The binder covered a surface of a Cucurbitaceae Bet v I/Major latex protein domain-containing protein where a largely nonpolar loop lay beside helical segments bearing both charged and hydrophobic side chains. It was a 77-residue minibinder and met this surface with two helices.

Target sequence: MKSMKGEVLLNLPAQKAWQMYRDNDVVSKINPELLSRAEYVQGDGGPGTLRLFKLGPAVSSYVEESVEKIEKVETGRSVSYDVVGGELRKMYDPYKVTFTFTPVEGKEKEMCTAQWKAEYEPLTPAIPPPDKARDAALQFLQSFDKFQLSY

Starting binder: GKEMKSTFLIDEEELKVAKELADFFLGDVPKEKYNLILKKKGDGYILSFSYVKTKSPDSSPARLFLNMLKINFKEIN

Predicted structure:
């Protein structure tokens, strides 16, 4: 099992960032160039839910959609899922992602660290690590600050 | 549909990677569904690939193969 991770510092509280990520209407507005639509095709957001993401034009040449089975939810802090559909599932098996929003000690009301972590195995050795997915995820997390100021 | 095409400049080691990717993604794709052309040029090769996109979203093996080529190799016009 291989892994890859990245993180960004955000100027909003961890619980708010987590809520924005979890809300299908809000998450689709943060940066439509990266993520244009989110919906539950099964379930209500708890473990076992299938969440569909439609990616935006900045990344759609790489990945147009992703179907994610939610495995674990830590309210206000994290969500973990397996990618069970879309292009990533045809390149990697497994492909498991955890988003984690950690308060900055002493600045909990103002800031958090947002982390993306993937655990993955390429379906064939010629498939490279998912650097493009990481870069898109970090770019999306960085968009939270601008969106929060204008929302 | 729309023709999707790209051309790449690759070396001997990259040719091995391209072959592995083609075997994996294109192995079950009928040959008439795509064009994959290899031409020797100097110390390396010009690899050209095309297919016709017929739906959106396009999760076809040909689209995925093209993505892998663009990630791994130097695209040329």
């Amino acid at each position: 099992m291989k892994s890859m991770k990245g993180e960004v510092l955000l100027n909003l509280p961890a619980q708010k960032a987590w809520q924005m990520y979890r809300d299908n209407d809000v998450v689709s507005k943060i940066n439509p160039e990266l993520l244009s639509r989110a919906e539950y095709v099964q379930g209500d957001g708890g473990p076992g839910t299938l969440r569909l993401f439609k990616l935006g034009p900045a990344v759609s040449s790489y990945v147009e959609e992703s179907v994610e089975k939610i495995e674990k939810v830590e309210t206000g802090r994290s969500v973990s899922y397996d990618v069970v559909g879309g292009e990533l599932r045809k390149m990697y098996d497994p492909y498991k992602v955890t988003f984690t929003f950690t308060p900055v000690e002493g600045k909990e009301k103002e800031m958090c660290t947002a982390q993306w972590k993937a655990e993955y195995e390429p379906l064939t050795p010629a498939i490279p690590p998912p650097d493009k997915a990481r870069d898109a995820a970090l770019q999306f997390l960085q968009s939270f600050d601008k969106f929060q100021l204008s929302y | 549909g729309k023709e999707m095409k790209s051309t790449f400049l690759i070396d001997e080691e990259e040719l091995k990677v391209a072959k592995e990717l083609a075997d994996f993604f294109l192995g079950d794709v009928p040959k008439e569904k795509y064009n994959l052309i290899l031409k020797k040029k100097g110390d390396g090769y010009i690899l050209s690939f095309s297919y016709v996109k017929t739906k959106s979203p396009d999760s076809s093996p040909a689209r995925l193969f093209l993505n892998m080529l663009k990630i791994n190799f130097k695209e040329i016009n």

Binder helix 1 lay along the target loop from L123 to I127, while helix 2 reached target S60, S61, Y62, E64, E87, K90, M91, I127, P128 and K132. Nothing was measured at the bench: every structure and every outcome was a computed prediction. Each round was built on and compared with the best design so far, called the reference.

Round 1 tested E20→L in helix 1. The glutamate had hydrogen-bonded to target T124 and the backbone of A126, and rested against P125 and A126. Were E20→L adopted, the prediction ran, the target would be held far more weakly. No reliable bound arrangement emerged, and the reference stood. Leucine's side chain cannot form hydrogen bonds, so an anchor to the loop was probably lost.

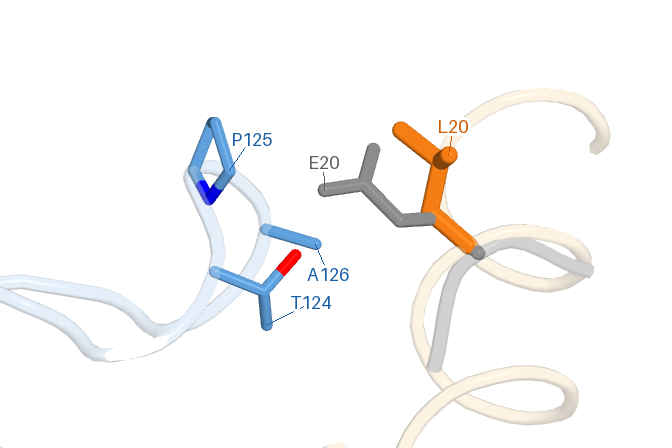
E20→L beside target T124, P125 and A126, with the old side chain gray, the new one orange and target residues blue. Dashes in these pictures mark polar contacts in a single prediction; the discussion ignores those that don't recur across predictions.

Round 2 combined P57→V + N67→F in helix 2. The proline had touched target E64, and the asparagine had hydrogen-bonded to the backbone of target S61 and Y62. Predicted affinity was roughly maintained, and the pair was not kept. V57 made no lasting contact, while F67 lay against target Y62 and K132. Binder D58 and R63 also lost hydrogen bonding as F24, L64 and M68 gained contacts, so added nonpolar packing may have offset the polar losses.

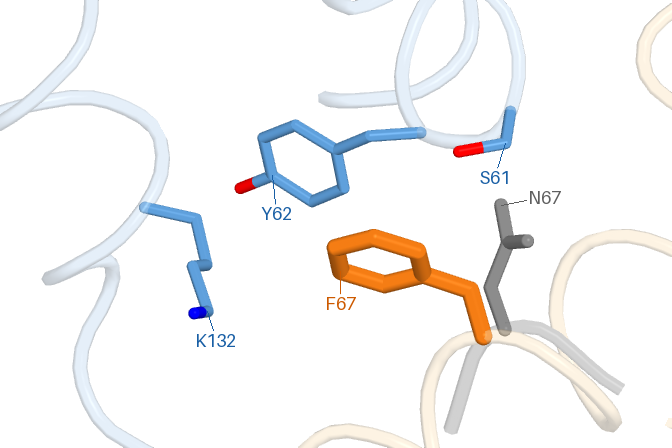
N67→F with target S61, Y62 and K132.

Round 3 made L64→I in helix 2, where leucine had rested on target E87 and K90. The variant showed better predicted binding and became the reference. Isoleucine kept those neighbours and added target M91, while binder M68 reached target P128. Branching closer to the backbone may have improved the fit in this setting.

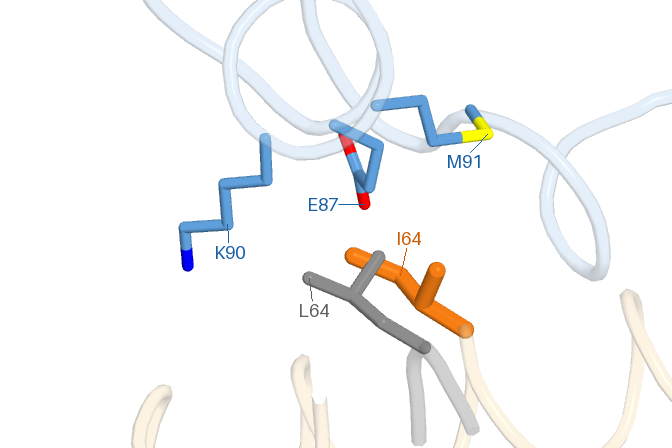
L64→I with target E87, K90 and M91.

Round 4 introduced F24→V, replacing a helix 1 ring that had lain on target L123 and T124. This variant was predicted to bind far less tightly than the reference and was dropped. It could not be placed on the target with confidence. Valine was probably too short to cover the loop as the ring had.

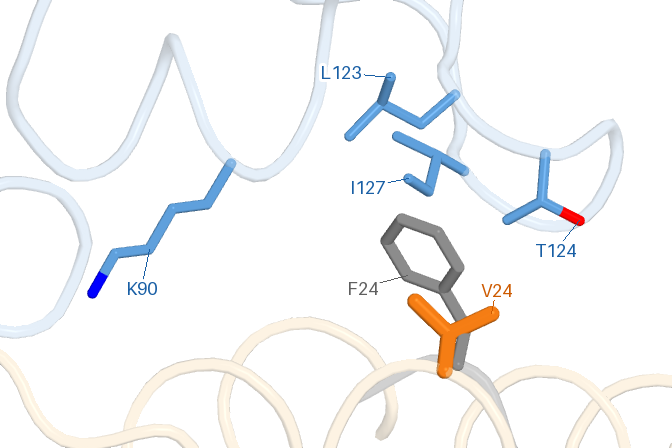
F24→V with target K90, L123, T124 and I127.

Round 5 paired S59→N + R63→E in helix 2. The serine had no stable partner, whereas the arginine had formed salt bridges with target E64 and E87 and hydrogen bonds to the backbone of target S60 and S61. With this pair adopted, the target would be expected to be held far more weakly, so the reference remained. The modelled complex was too uncertain to read. An acid facing acidic target residues was the likely problem, although the substitutions were not separated.

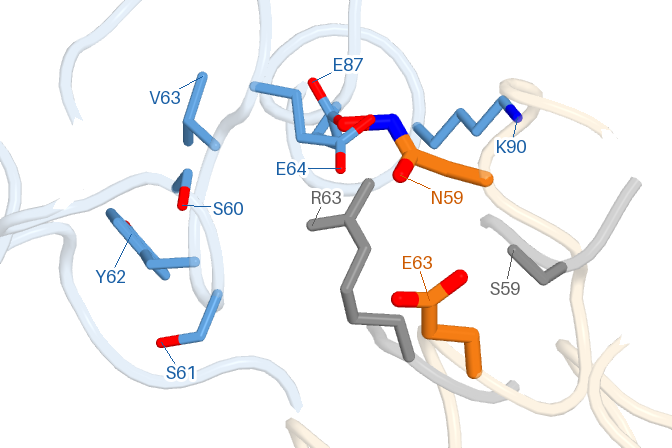
S59→N + R63→E with target residues including S60, S61, E64 and E87.

Round 6 tried S60→T on the binder's helix 2, where serine had only grazed target E87 and K90. Computed affinity increased, and T60 was carried forward. Threonine brushed the same residues just as lightly, so the contacts did not explain the gain.

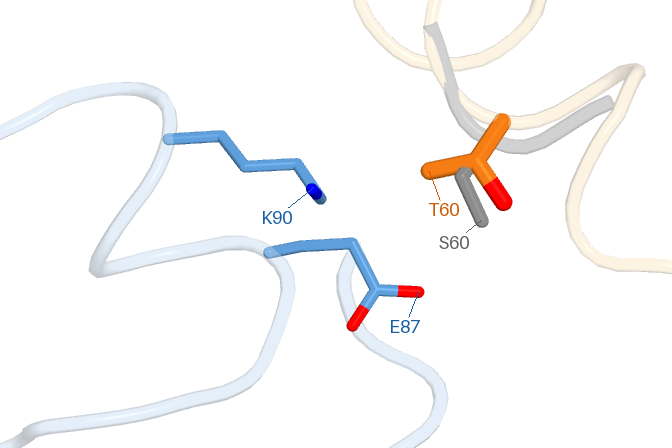
Binder S60→T with target E87 and K90.

Round 7 combined I64→L + N72→L. In the reference at this point, I64 had contacted target E87 and K90, and N72 had skimmed target A126 and P128. The variant showed better modelled binding and became the reference. The restored L64 kept the same partners, L72 settled against target P128, and binder F25 gained target M91. A leucine suits proline's nonpolar ring, and position 64 had earlier favored isoleucine, so L72 was the more plausible contributor, though it was not tested alone.

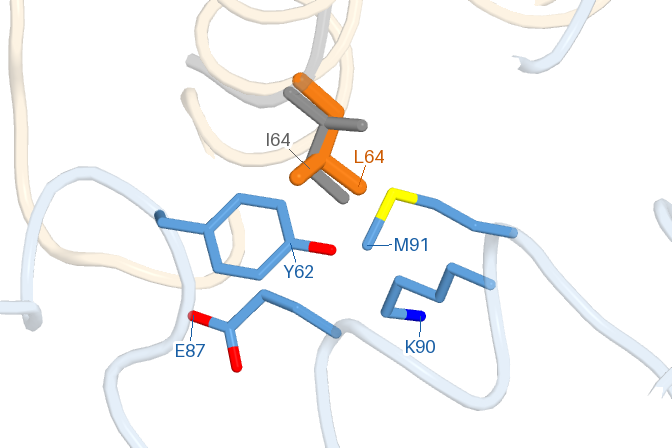
I64→L with target Y62, E87, K90 and M91.

Round 8 placed K53→E in a binder loop, where lysine had made no consistent target contact. The variant was predicted to bind about as tightly as the reference and was not retained. The new glutamate sat near the similarly charged target E64. Any repulsion seemed to cost little, perhaps because a loop side chain can turn toward solvent.

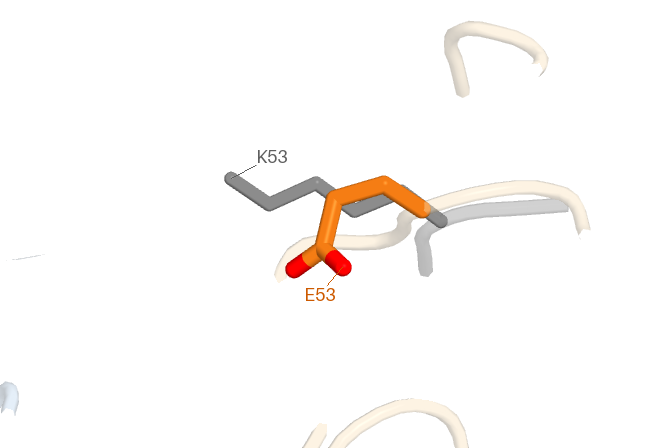
K53→E, with no target residue near enough to be drawn.

Round 9 tested F25→R + N67→H. The phenylalanine had sat against target M91 and I127, and the asparagine had hydrogen-bonded to the backbone of target S61. Adopting both would, by prediction, leave the target held far more weakly. No trustworthy complex was obtained, and the pair was discarded. A charge pressed against hydrophobic side chains was a likely cause, but the histidine could have contributed.

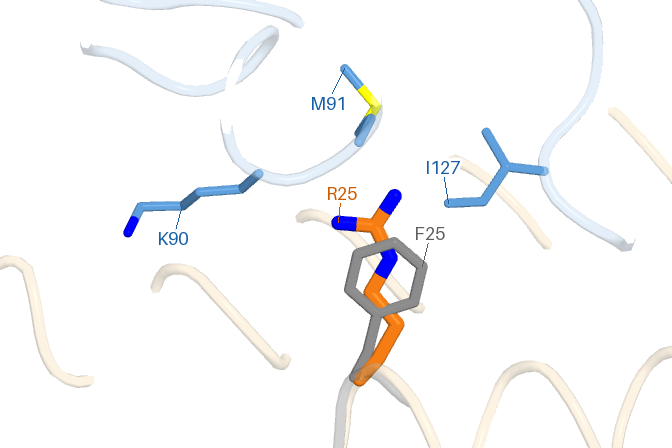
F25→R overlaid on the reference pose, with target K90, M91 and I127.

Round 10 examined F24→L, at a ring that by then touched target L123, T124 and I127. Predicted affinity fell sharply, and phenylalanine stayed. As with valine, no dependable binding geometry was found. Hydrophobic character alone was apparently insufficient, suggesting that this loop needed the ring's reach or its broad, flat face.

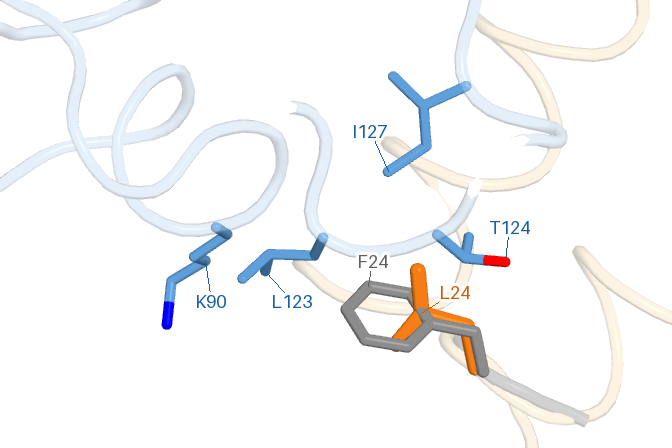
F24→L with target K90, L123, T124 and I127.

Round 11 made M4→K + S6→G in binder strand 1, where neither residue had steadily engaged the target. The variant showed essentially unchanged predicted binding and was set aside. The new residues did not engage it either. A salt bridge appeared between binder K53 and target E64 without evident benefit, consistent with the indifference to charge in round 8.

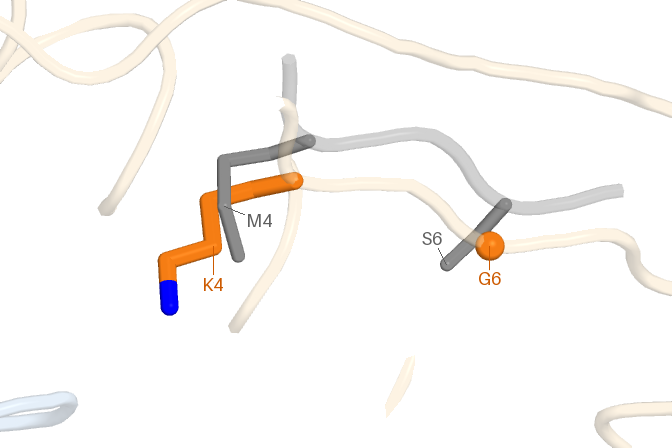
M4→K + S6→G, with no target residue close enough to show.

Round 12 joined L21→F + F25→R in helix 1. The leucine had contacted target A126 and I127, and the phenylalanine target M91 and I127. This variant was computed to bind far less tightly than the reference, which was retained. Its position on the target was unresolved. Both variants carrying R25 had now fared badly, pointing to a poorly tolerated charge, though R25 was never isolated and the bulkier F21 might also have crowded the loop.

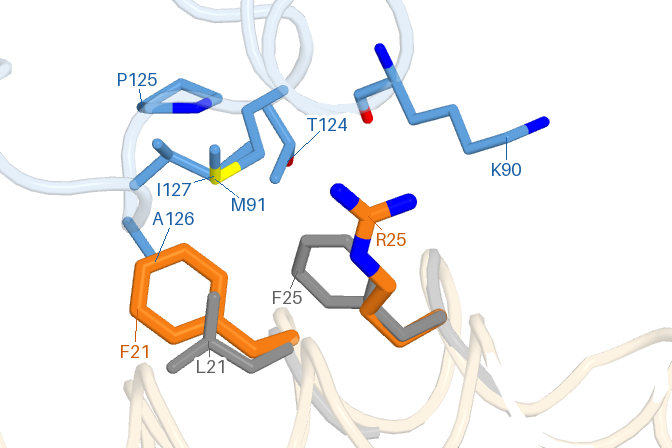
L21→F + F25→R overlaid on the reference pose, with target residues including M91, A126 and I127.

Round 13 combined S6→G + P61→M, in strand 1 and helix 2 respectively. Neither old residue had held a persistent target contact. With both adopted, the target was expected to be held more tightly, and the variant became the reference. G6 still had no partner, M61 lightly brushed target K90, and binder L64 gained target M91. Since G6 had brought no evident gain in round 11, replacing the proline may have let helix 2 seat better, but neither substitution was tried alone.

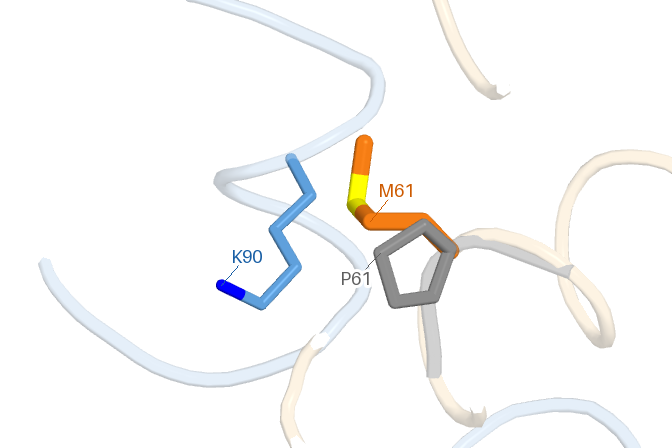
P61→M with target K90.

Round 14 tried E32→D + T60→S. Binder E32, in a loop, had no regular partner, while T60 had come to rest against target K90. Modelled affinity decreased, and the reference stood. D32 likewise found no partner, and the serine only grazed K90. Losing threonine's methyl group probably loosened contact with the lysine, in line with the preference seen in round 6, although an effect of D32 was not excluded.

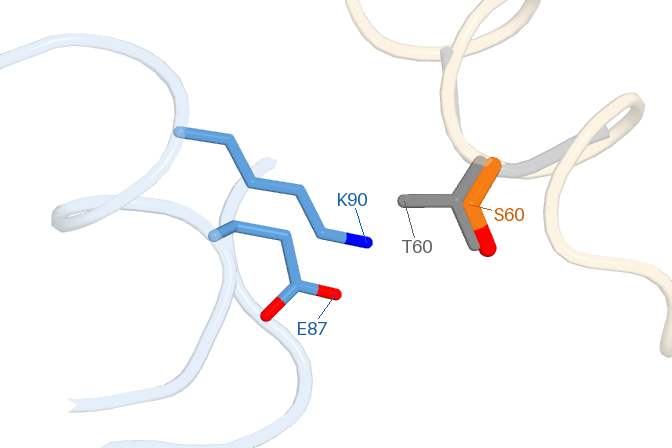
T60→S with target E87 and K90.

Round 15 introduced E20→R + I71→K. The glutamate had retained its hydrogen bonds to target T124 and A126, and the isoleucine had leaned on target P128 and K132. The variant showed far poorer predicted binding and was rejected. It yielded no credible bound structure. Arginine could not replace glutamate as a hydrogen-bond acceptor, which may have repeated the loss in round 1, and a lysine near target K132 may have added repulsion.

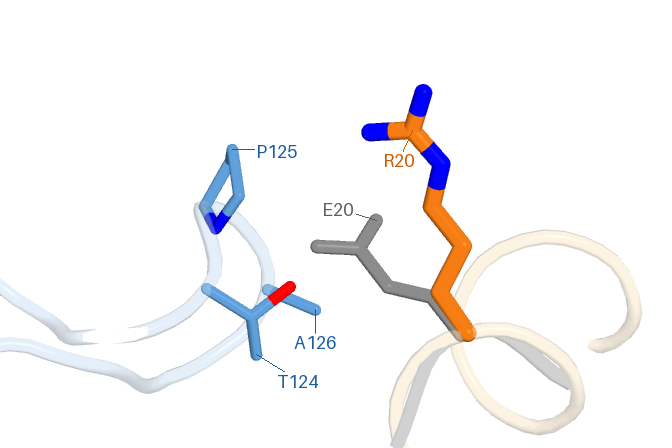
E20→R overlaid on the reference pose, with target T124, P125 and A126.

Round 16 made L64→V, where leucine had spanned target E87, K90 and M91. The variant was predicted to bind less tightly than the reference and was not kept. Valine touched E87 and M91 but missed K90. Binder F24 lost target I127, F25 lost target M91, and R63 lost its hydrogen bond to target S61, although binder M61 met K90 and K53 bridged to target E64. Valine was probably too small for a site that leucine and isoleucine could fill.

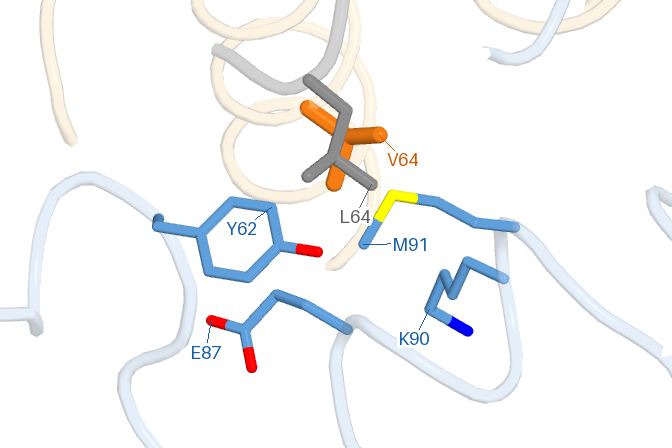
L64→V with target Y62, E87, K90 and M91.

Round 17 tested I71→Q, at the isoleucine lying against target P128 and K132. Were it adopted, the target would be held about equally tightly according to the prediction, so the reference was left alone. Glutamine kept the same partners, and binder N67 gained contact with target Y62. Its methylene groups apparently supplied enough packing at a site that tolerated a neutral polar tip.

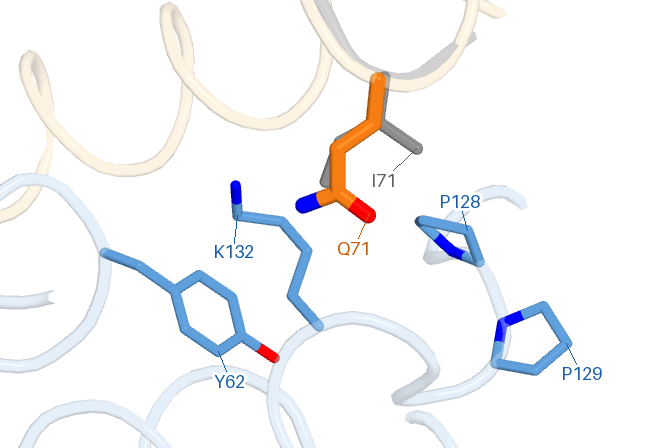
I71→Q with target Y62, P128, P129 and K132.

The best design overall was the round 13 variant, which carried S6→G + S60→T + P61→M + N72→L relative to the start, with position 64 back at leucine. It was predicted to bind far better than the starting binder, and its interface was modelled with confidence.

Final binder: GKEMKGTFLIDEEELKVAKELADFFLGDVPKEKYNLILKKKGDGYILSFSYVKTKSPDSTMARLFLNMLKILFKEIN

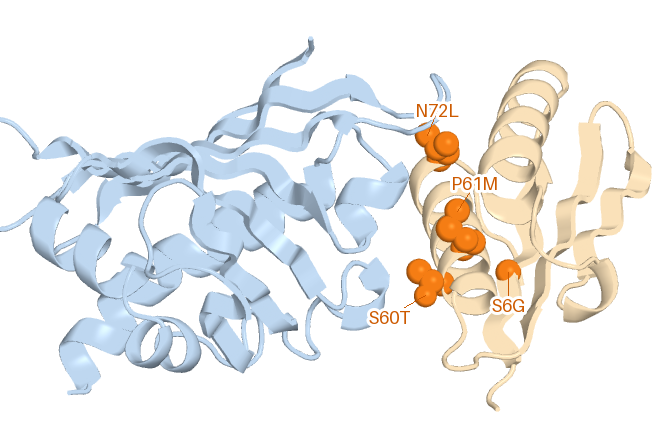
The whole final complex, with the target pale blue, the binder pale orange and side chains that differ from the start as orange spheres.

On binder helix 1, the predictions favored a hydrogen-bond acceptor, E20, for target T124 and the A126 backbone, and an aromatic F24 across target L123, T124 and I127. Hydrophobic L21 and F25 completed the cover over target A126, I127 and M91. On helix 2, they favored a positive R63 between target E64 and E87, leucine or isoleucine at 64 against target E87, K90 and M91, and threonine over serine at 60. Nonpolar M68 and L72 met target P128, and methionine at 61 accompanied a gain. The evidence for binder positions 21, 25, 61, 63 and 72 came only from paired substitutions, and M68 was never varied.

The predictions argued against leucine or arginine at binder position 20, smaller aliphatic residues at 24, valine at 64 and, less directly, arginine at 25 or an acid at 63. They left more freedom in strand 1, at loop position 53, at 71 for glutamine, and at 67 for phenylalanine when paired with V57.